# Designing a minibinder against a DUF503 domain-containing protein

The target was a DUF503 domain-containing protein from Eubacteriales.

Target sequence: MTTLSARLTFYIPYSVSLKDKRQVCRSLVEKTRNRFNVSIAEVDTQDAHKTLTLGIAVVSGDTAHAQRSLNQIIRFMEEHAEAELIDIEEGA

Starting binder sequence: SETDYRPLIGFLRRVGADPENAEAFRRAGLVLPFDPAAPISDEEAYRAAKRKGYTLEQVEAYVRFGLEIQRAKRAAQ

A model of the two together, with the target as the first chain:
């Protein structure tokens, strides 16, 4: 059994409030959960207005499958976020 | 807010660690608050920026430039 994780930090230049950030967060989390079986939550920068830090985790019986799944999820989130991905920290 | 400052400075450190990118910042007249060639941590970069009085607005302008560099490199591939 393999569990893999990543910490992703997104920059939302147009966000000026926690409300604006929360809207971006909810949209991205919903889209991602609809597509993938992934554990996802905001794990840092909760008080920041323009940066959204999300933790993601996957579990698989096979490390290679887990790594491919993690990579697919990160690519999907970068493509579908209304934000810029500025940091990826695997194993965080 | 101040909690945005730290992750944005971290981004500038990572982007500036590539010598080609550091040169692009210099040519644009965008003086980074740390030596981009130095092997410093995100924390050291953050403290240097705070000590030198870089504002969040200034940091955001630098971040936009860094993102443009990354975008241009992706488009060239």
């Amino acid at each position: 059994m393999t569990t893999l994780s990543a910490r992703l930090t997104f920059y939302i230049p147009y966000s000026v409030s926690l409300k604006d950030k929360r809207q971006v967060c909810r949209s991205l989390v919903e889209k991602t959960r609809n597509r993938f079986n992934v554990s996802i939550a905001e794990v840092d920068t909760q008080d920041a207005h323009k940066t959204l830090t999300l933790g993601i985790a996957v579990v698989s019986g096979d490390t290679a499958h887990a790594q491919r799944s993690l990579n697919q999820i990160i690519r999907f989130m970068e493509e579908h976020a209304e934000a810029e991905l500025i940091d990826i920290e695997e194993g965080a | 807010s101040e909690t945005d400052y730290r992750p944005l400075i971290g981004f500038l450190r990572r982007v500036g660690a590539d010598p080609e990118n550091a040169e692009a910042f210099r040519r644009a007249g965008l003086v980074l608050p740390f030596d981009p060639a130095a092997p410093i941590s995100d924390e050291e970069a953050y403290r240097a920026a705070k000590r030198k009085g870089y504002t969040l607005e200034q940091v955001e302008a630098y971040v936009r430039f860094g993102l443009e560099i990354q975008r241009a490199k992706r488009a060239a591939q």

All structures and binding outcomes described here were predicted by computation, and none was measured.

## Design 1: D4Y

Compared with the starting binder, the first template, D4Y was predicted to reduce affinity sharply. In binder helix 1, D4 had hydrogen-bonded to target T51 and to the backbone of H49, K50 and T51. Tyrosine rested against target A48, H49 and K50 but made none of these bonds, and binder T3 and P7 also lost contacts. Ring packing apparently could not replace the polar network.

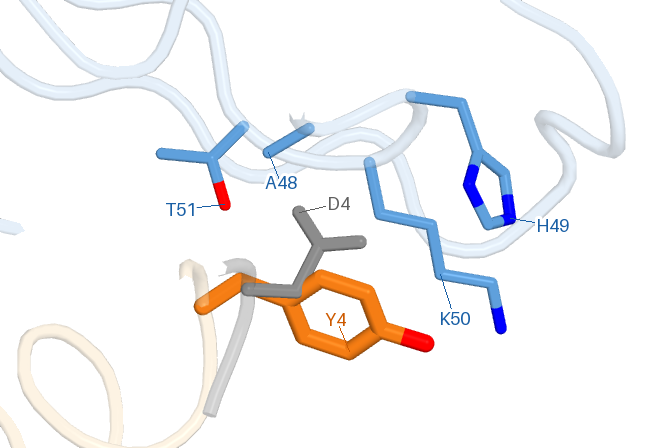
D4Y beside target A48, H49, K50 and T51, with the old side chain gray, the new one orange and target residues blue. Only one of the repeated predictions is pictured each time, with dashes for its possible hydrogen bonds; some don't hold up in repeat predictions, and the text doesn't count them.

## Design 2: F11W

Under F11W, predicted affinity moved downward. Like the phenylalanine in helix 1, tryptophan lay against target I86, and it added a hydrogen bond to that residue's backbone. However, binder R14 lost its own bond to that backbone and its packing against target D87, suggesting that the larger ring gained at a neighbour's expense.

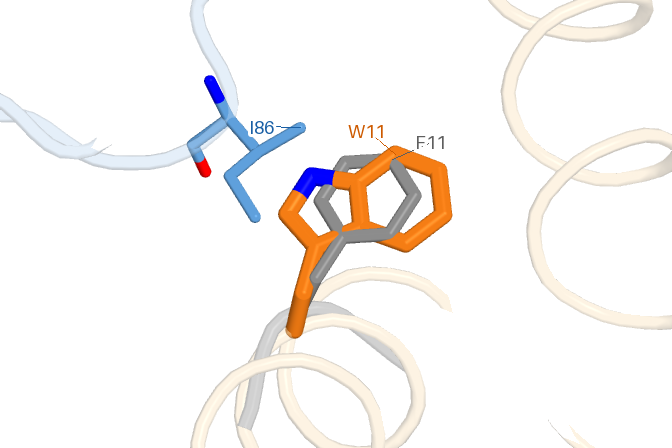
F11W beside target I86.

## Design 3: P7W and V63W

Once P7W and V63W were made, the modelled interaction was severely undermined. Binder P7 had touched target T51, while V63, in helix 4, had touched target Y11. The variant could not be placed reliably on the target. Crowding was a plausible cause, but neither tryptophan could be singled out.

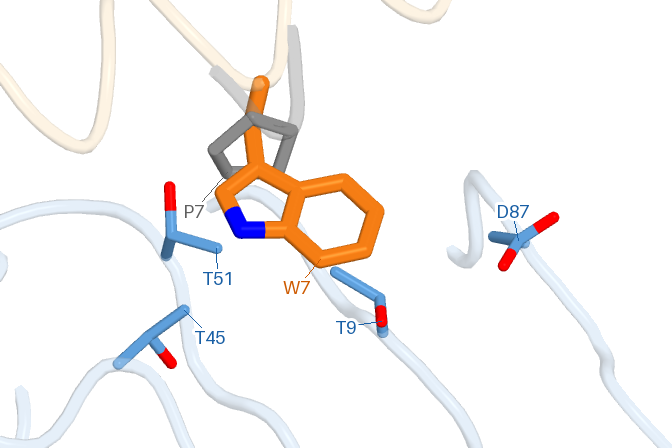
P7W with target T9, T45, T51 and D87.

## Design 4: D4Y and R14Y

Together, D4Y and R14Y were predicted to lower affinity greatly, and no dependable binding arrangement emerged. The pair removed both the aspartate that bonded to the target backbone and the arginine that formed a salt bridge with target D87. Since D4Y had been very costly alone, the effect of R14Y remained unknown.

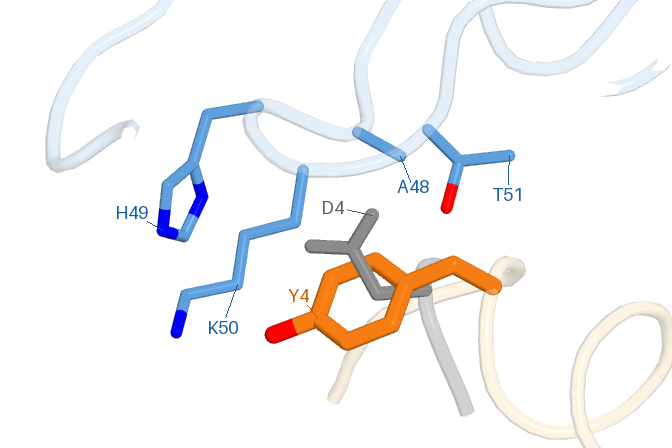
D4Y near target A48, H49, K50 and T51.

## Design 5: D4N and P7A

With D4N and P7A, computed affinity rose. Asparagine, close to aspartate in shape but neutral, kept the hydrogen bonds to target T51 and the K50 and T51 backbone, though not to H49. Alanine only grazed target T51 and I86, whereas proline had packed against T51. Binder T3 gained contact with target T45 and lost its bond to the A48 backbone. These contacts did not clearly explain the gain, and neither change could be credited alone. Both were carried forward in the new template.

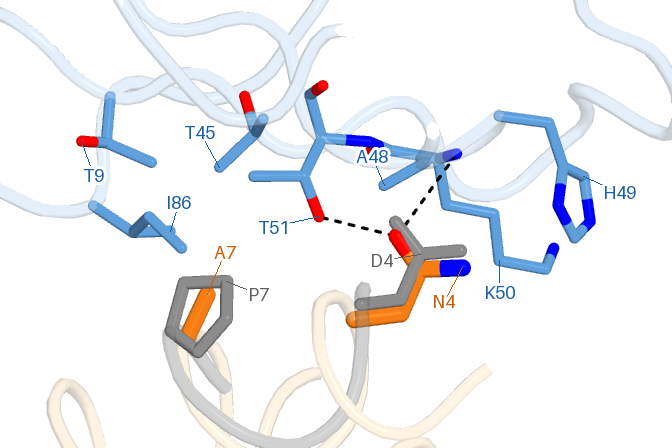
D4N and P7A among target T9, T45, A48, H49, K50, T51 and I86.

## Design 6: E60I

Once E60I was introduced, the predicted interaction was much weaker. In binder helix 4, E60 had packed against target Y11 and K50, hydrogen-bonding to the first and forming a salt bridge with the second. Isoleucine merely brushed Y11, so the carboxylate's two polar links probably mattered.

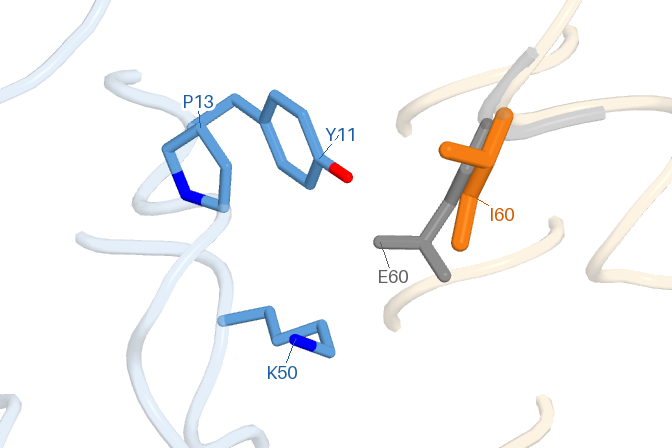
E60I with target Y11, P13 and K50.

## Design 7: F11M

Relative to the template, F11M was predicted to cut affinity steeply. The binder's phenylalanine had rested on target I86, whereas the methionine variant had no trustworthy placement. A flexible chain may have been a poor substitute for a flat, rigid ring, although both are hydrophobic.

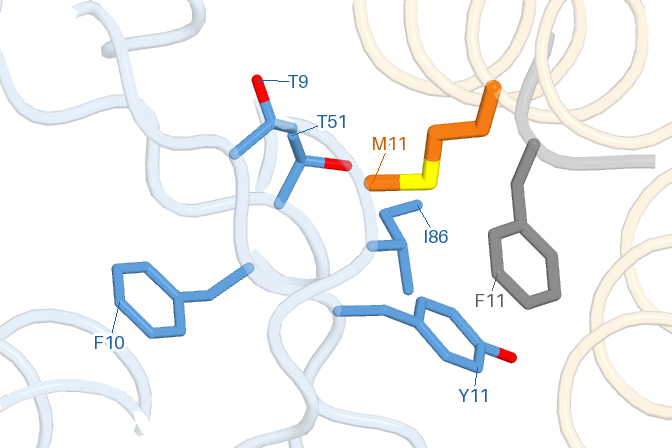
F11M near target T9, F10, Y11, T51 and I86.

## Design 8: L67W

Under L67W, expected affinity fell far below the template's. Binder L67, in helix 4, had lain against target E84. With tryptophan, the complex was too uncertain for contacts to be read, perhaps because the bulky ring did not fit where leucine had.

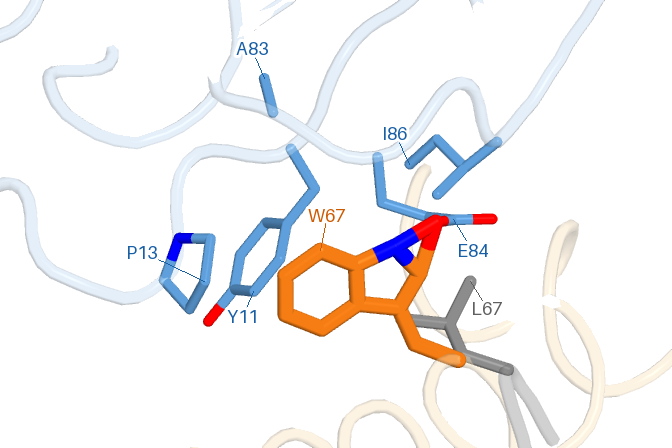
L67W with target Y11, P13, A83, E84 and I86.

## Design 9: F11L

After F11L, the modelled interaction was badly undermined. Leucine kept the contact with target I86 and added T9 and D87, but the binder shifted. Binder N4 exchanged its bonds to target T51 for one to the H49 backbone, and binder R14 came near target R7, another positive charge. The phenyl ring seemed to help hold helix 1 in register.

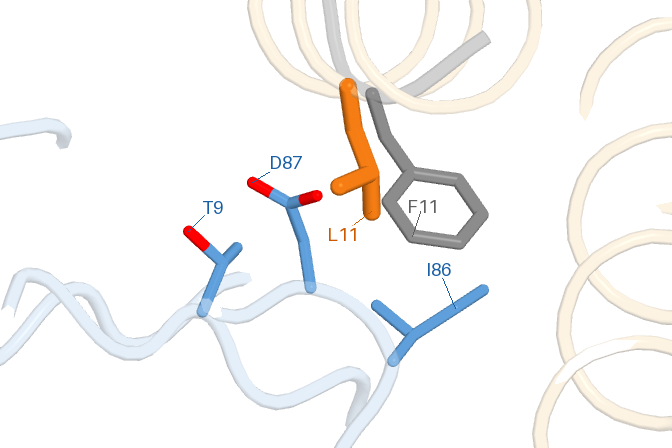
F11L with target T9, I86 and D87, the old binder laid onto the new pose.

## Design 10: A7L

A7L was predicted to reduce affinity by a wide margin. Leucine packed against target T51, which the binder's alanine had only skimmed, so the contacts did not explain the loss. One possibility was that this position had little room for a branched side chain.

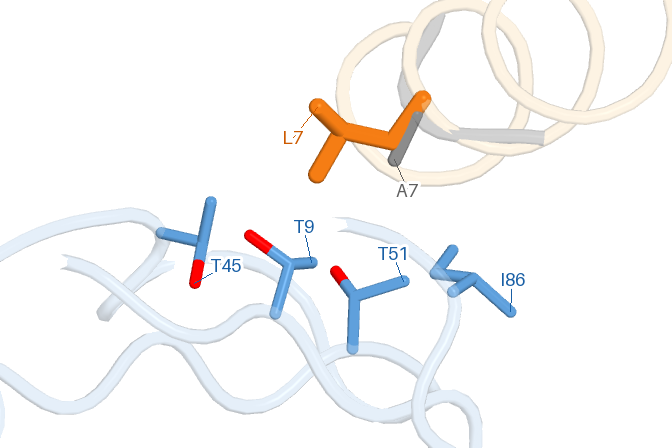
A7L near target T9, T45, T51 and I86.

## Design 11: L67I and R71Q

Under L67I and R71Q, computed affinity dropped sharply. Isoleucine retained leucine's contact with target E84 and added target Y11. Glutamine hardly reached E84, with which the binder's arginine had formed a salt bridge. The lost charge or the altered branching could have been responsible, and this design did not separate them.

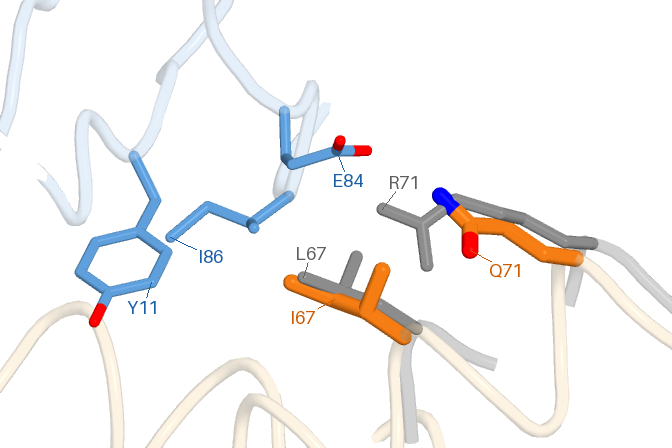
L67I and R71Q with target Y11, E84 and I86.

## Design 12: L8N and F11Y

Once L8N and F11Y were made, the predicted interaction was greatly weakened, with no reliable docking. Binder L8 had packed against target Y11, and binder F11 against target I86. Both changes added polarity at these packing contacts, which may have made burial less favorable, though their separate costs were unknown.

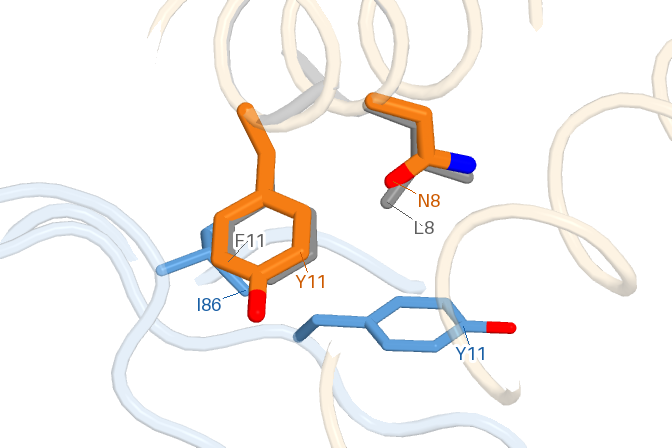
L8N and F11Y with target Y11 and I86, the variant laid onto the earlier design's pose.

## Design 13: Q70R

Compared with the template, Q70R was predicted to enhance affinity. In binder helix 4, Q70 had made no lasting contact with the target. Arginine formed salt bridges with target E78 and E84 and a hydrogen bond to the L85 backbone. Its length and positive charge appeared well suited to this acidic patch. Q70R joined D4N and P7A in the template.

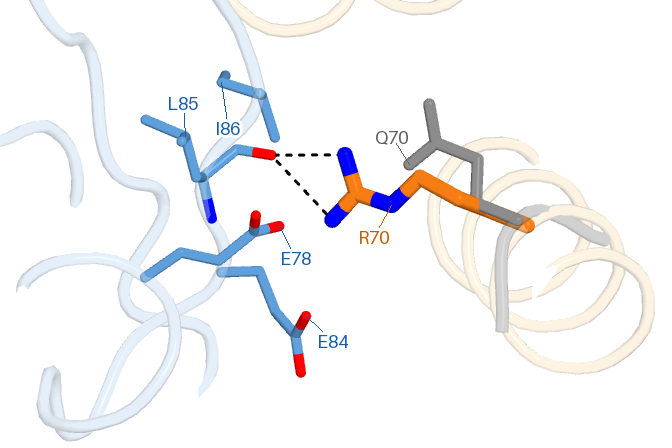
Q70R with target E78, E84, L85 and I86.

## Design 14: I9M

Under I9M, predicted affinity hardly moved. Neither side chain at this helix 1 position engaged the target consistently. Binder R71 lost its salt bridge with target E84, hinting that this link was dispensable with R70 present. The template kept isoleucine.

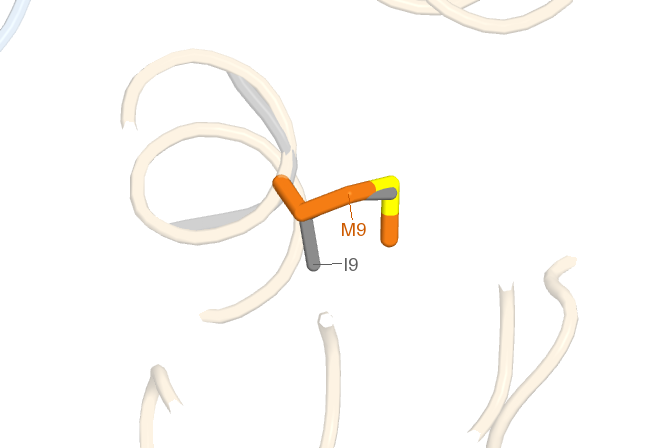
I9M, with no target residue close enough to be drawn.

## Design 15: R64Q

With R64Q in place, the modelled interaction stayed about as strong as the template's. The arginine in helix 4 had lacked a stable partner on the target, and glutamine only brushed target Y11 and P13. Little seemed gained or lost, and the change was not retained.

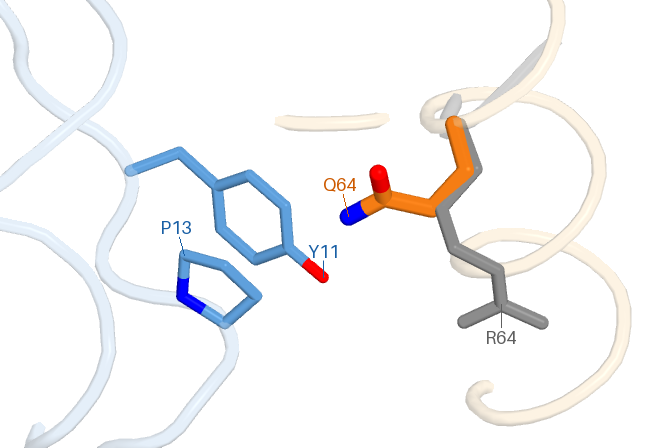
R64Q near target Y11 and P13.

## Design 16: L67Y

L67Y was predicted to reduce affinity severely. Where leucine had touched target E84, tyrosine also reached P13, Y14, E82 and A83, and the binder moved. Binder A7, L8 and F11 found new contacts, but T3 lost its hold on target T45, D47 and A48. Accommodating the ring apparently pulled the start of helix 1 away.

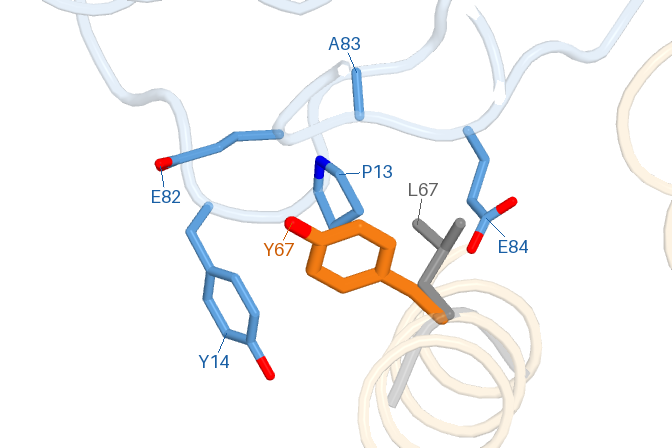
L67Y with target P13, Y14, E82, A83 and E84, the old binder laid onto the new pose.

## Design 17: N4F and R71Q

Under N4F and R71Q, expected affinity moved steeply downward. Phenylalanine lay against target Y11 and K50 without asparagine's hydrogen bonds, while glutamine gave up the salt bridge to target E84. Binder T3 and E60 also lost contacts. The missing bonds recalled D4Y, although neither change was isolated here.

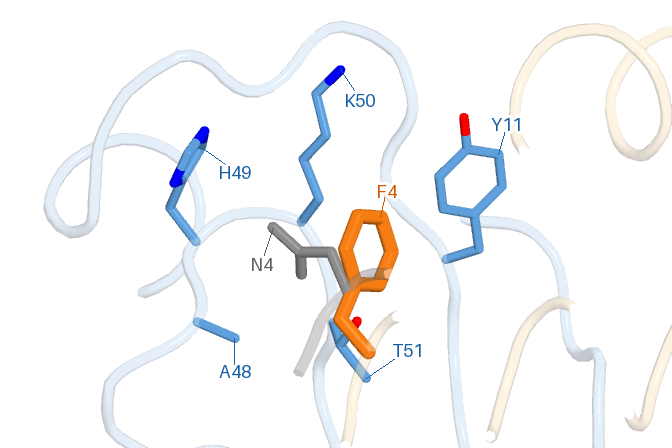
N4F with target Y11, A48, H49, K50 and T51.

## Design 18: N4S

Once N4S was made, the computed interaction was weakened. Serine only skimmed target A48, K50 and T51, making none of asparagine's hydrogen bonds, and binder T3 lost its bond to target D47. Though polar, serine was probably too short to span the same partners.

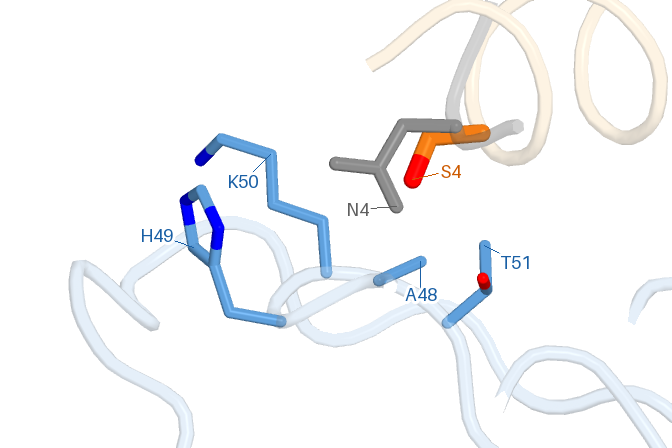
N4S beside target A48, H49, K50 and T51.

## Design 19: L8N and L67H

L8N with L67H was predicted to leave affinity far below the template's, and the binder's placement became uncertain. The two leucines had rested against target Y11 and E84, respectively. Losing nonpolar packing on both helices was a plausible cause, but each change's share was unresolved.

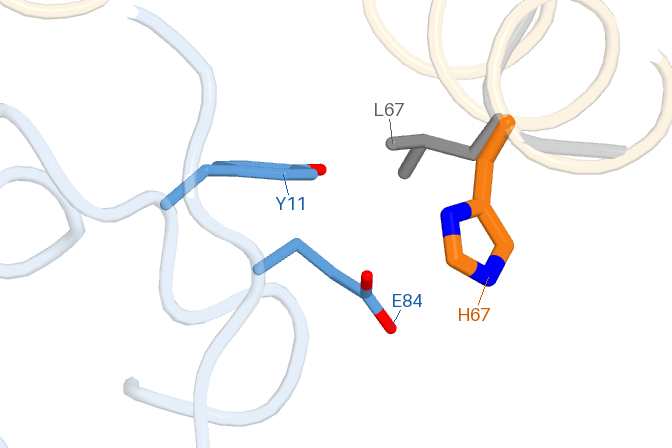
L67H with target Y11 and E84, the variant laid onto the earlier design's pose.

## The resulting binder

Design 13, carrying D4N, P7A and Q70R, was the best overall. It was predicted to bind better than the starting binder, with a confidently modelled interface.

Final binder sequence: SETNYRALIGFLRRVGADPENAEAFRRAGLVLPFDPAAPISDEEAYRAAKRKGYTLEQVEAYVRFGLEIRRAKRAAQ

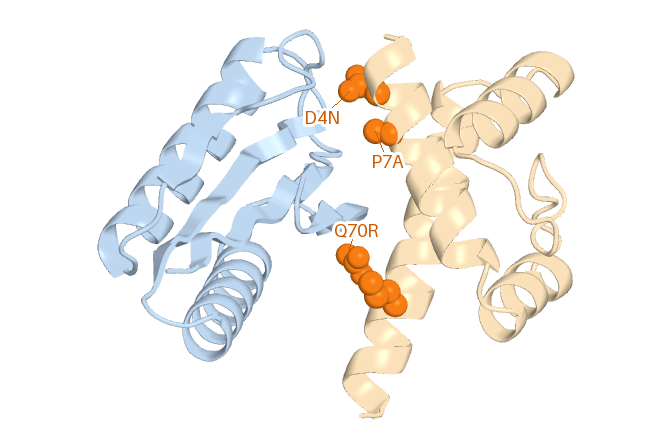
The whole final complex, with the target pale blue, the binder pale orange and side chains that differ from the start as orange spheres.

## What this target wants from a binder

On binder helix 1, the predictions favored a compact polar residue at position 4, able to hydrogen-bond to target K50 and T51. Asparagine, paired with a small alanine at position 7, served best. Position 11 favored phenylalanine against target I86 over tryptophan, methionine or leucine. Binder T3 met target T45, D47 and A48, binder L8 covered target Y11, and binder R14 paired with target D87, though none of these three was changed alone.

On helix 4, the predictions favored complementary charges: glutamate at position 60 for target K50 and Y11, and arginine at position 70 for target E78 and E84. Binder R71 and R74 also bridged to that acidic patch, while the modest aliphatic side chains of V63 and L67 lay against target Y11 and E84, respectively.

The predictions argued against aromatic rings at binder positions 4 and 67, serine at 4, added bulk at 7, and isoleucine at 60. Both designs with asparagine at position 8 also fared poorly, each alongside another change. Extra packing contacts did not help when they came with a shifted binder or the loss of its hydrogen bonds to the target backbone.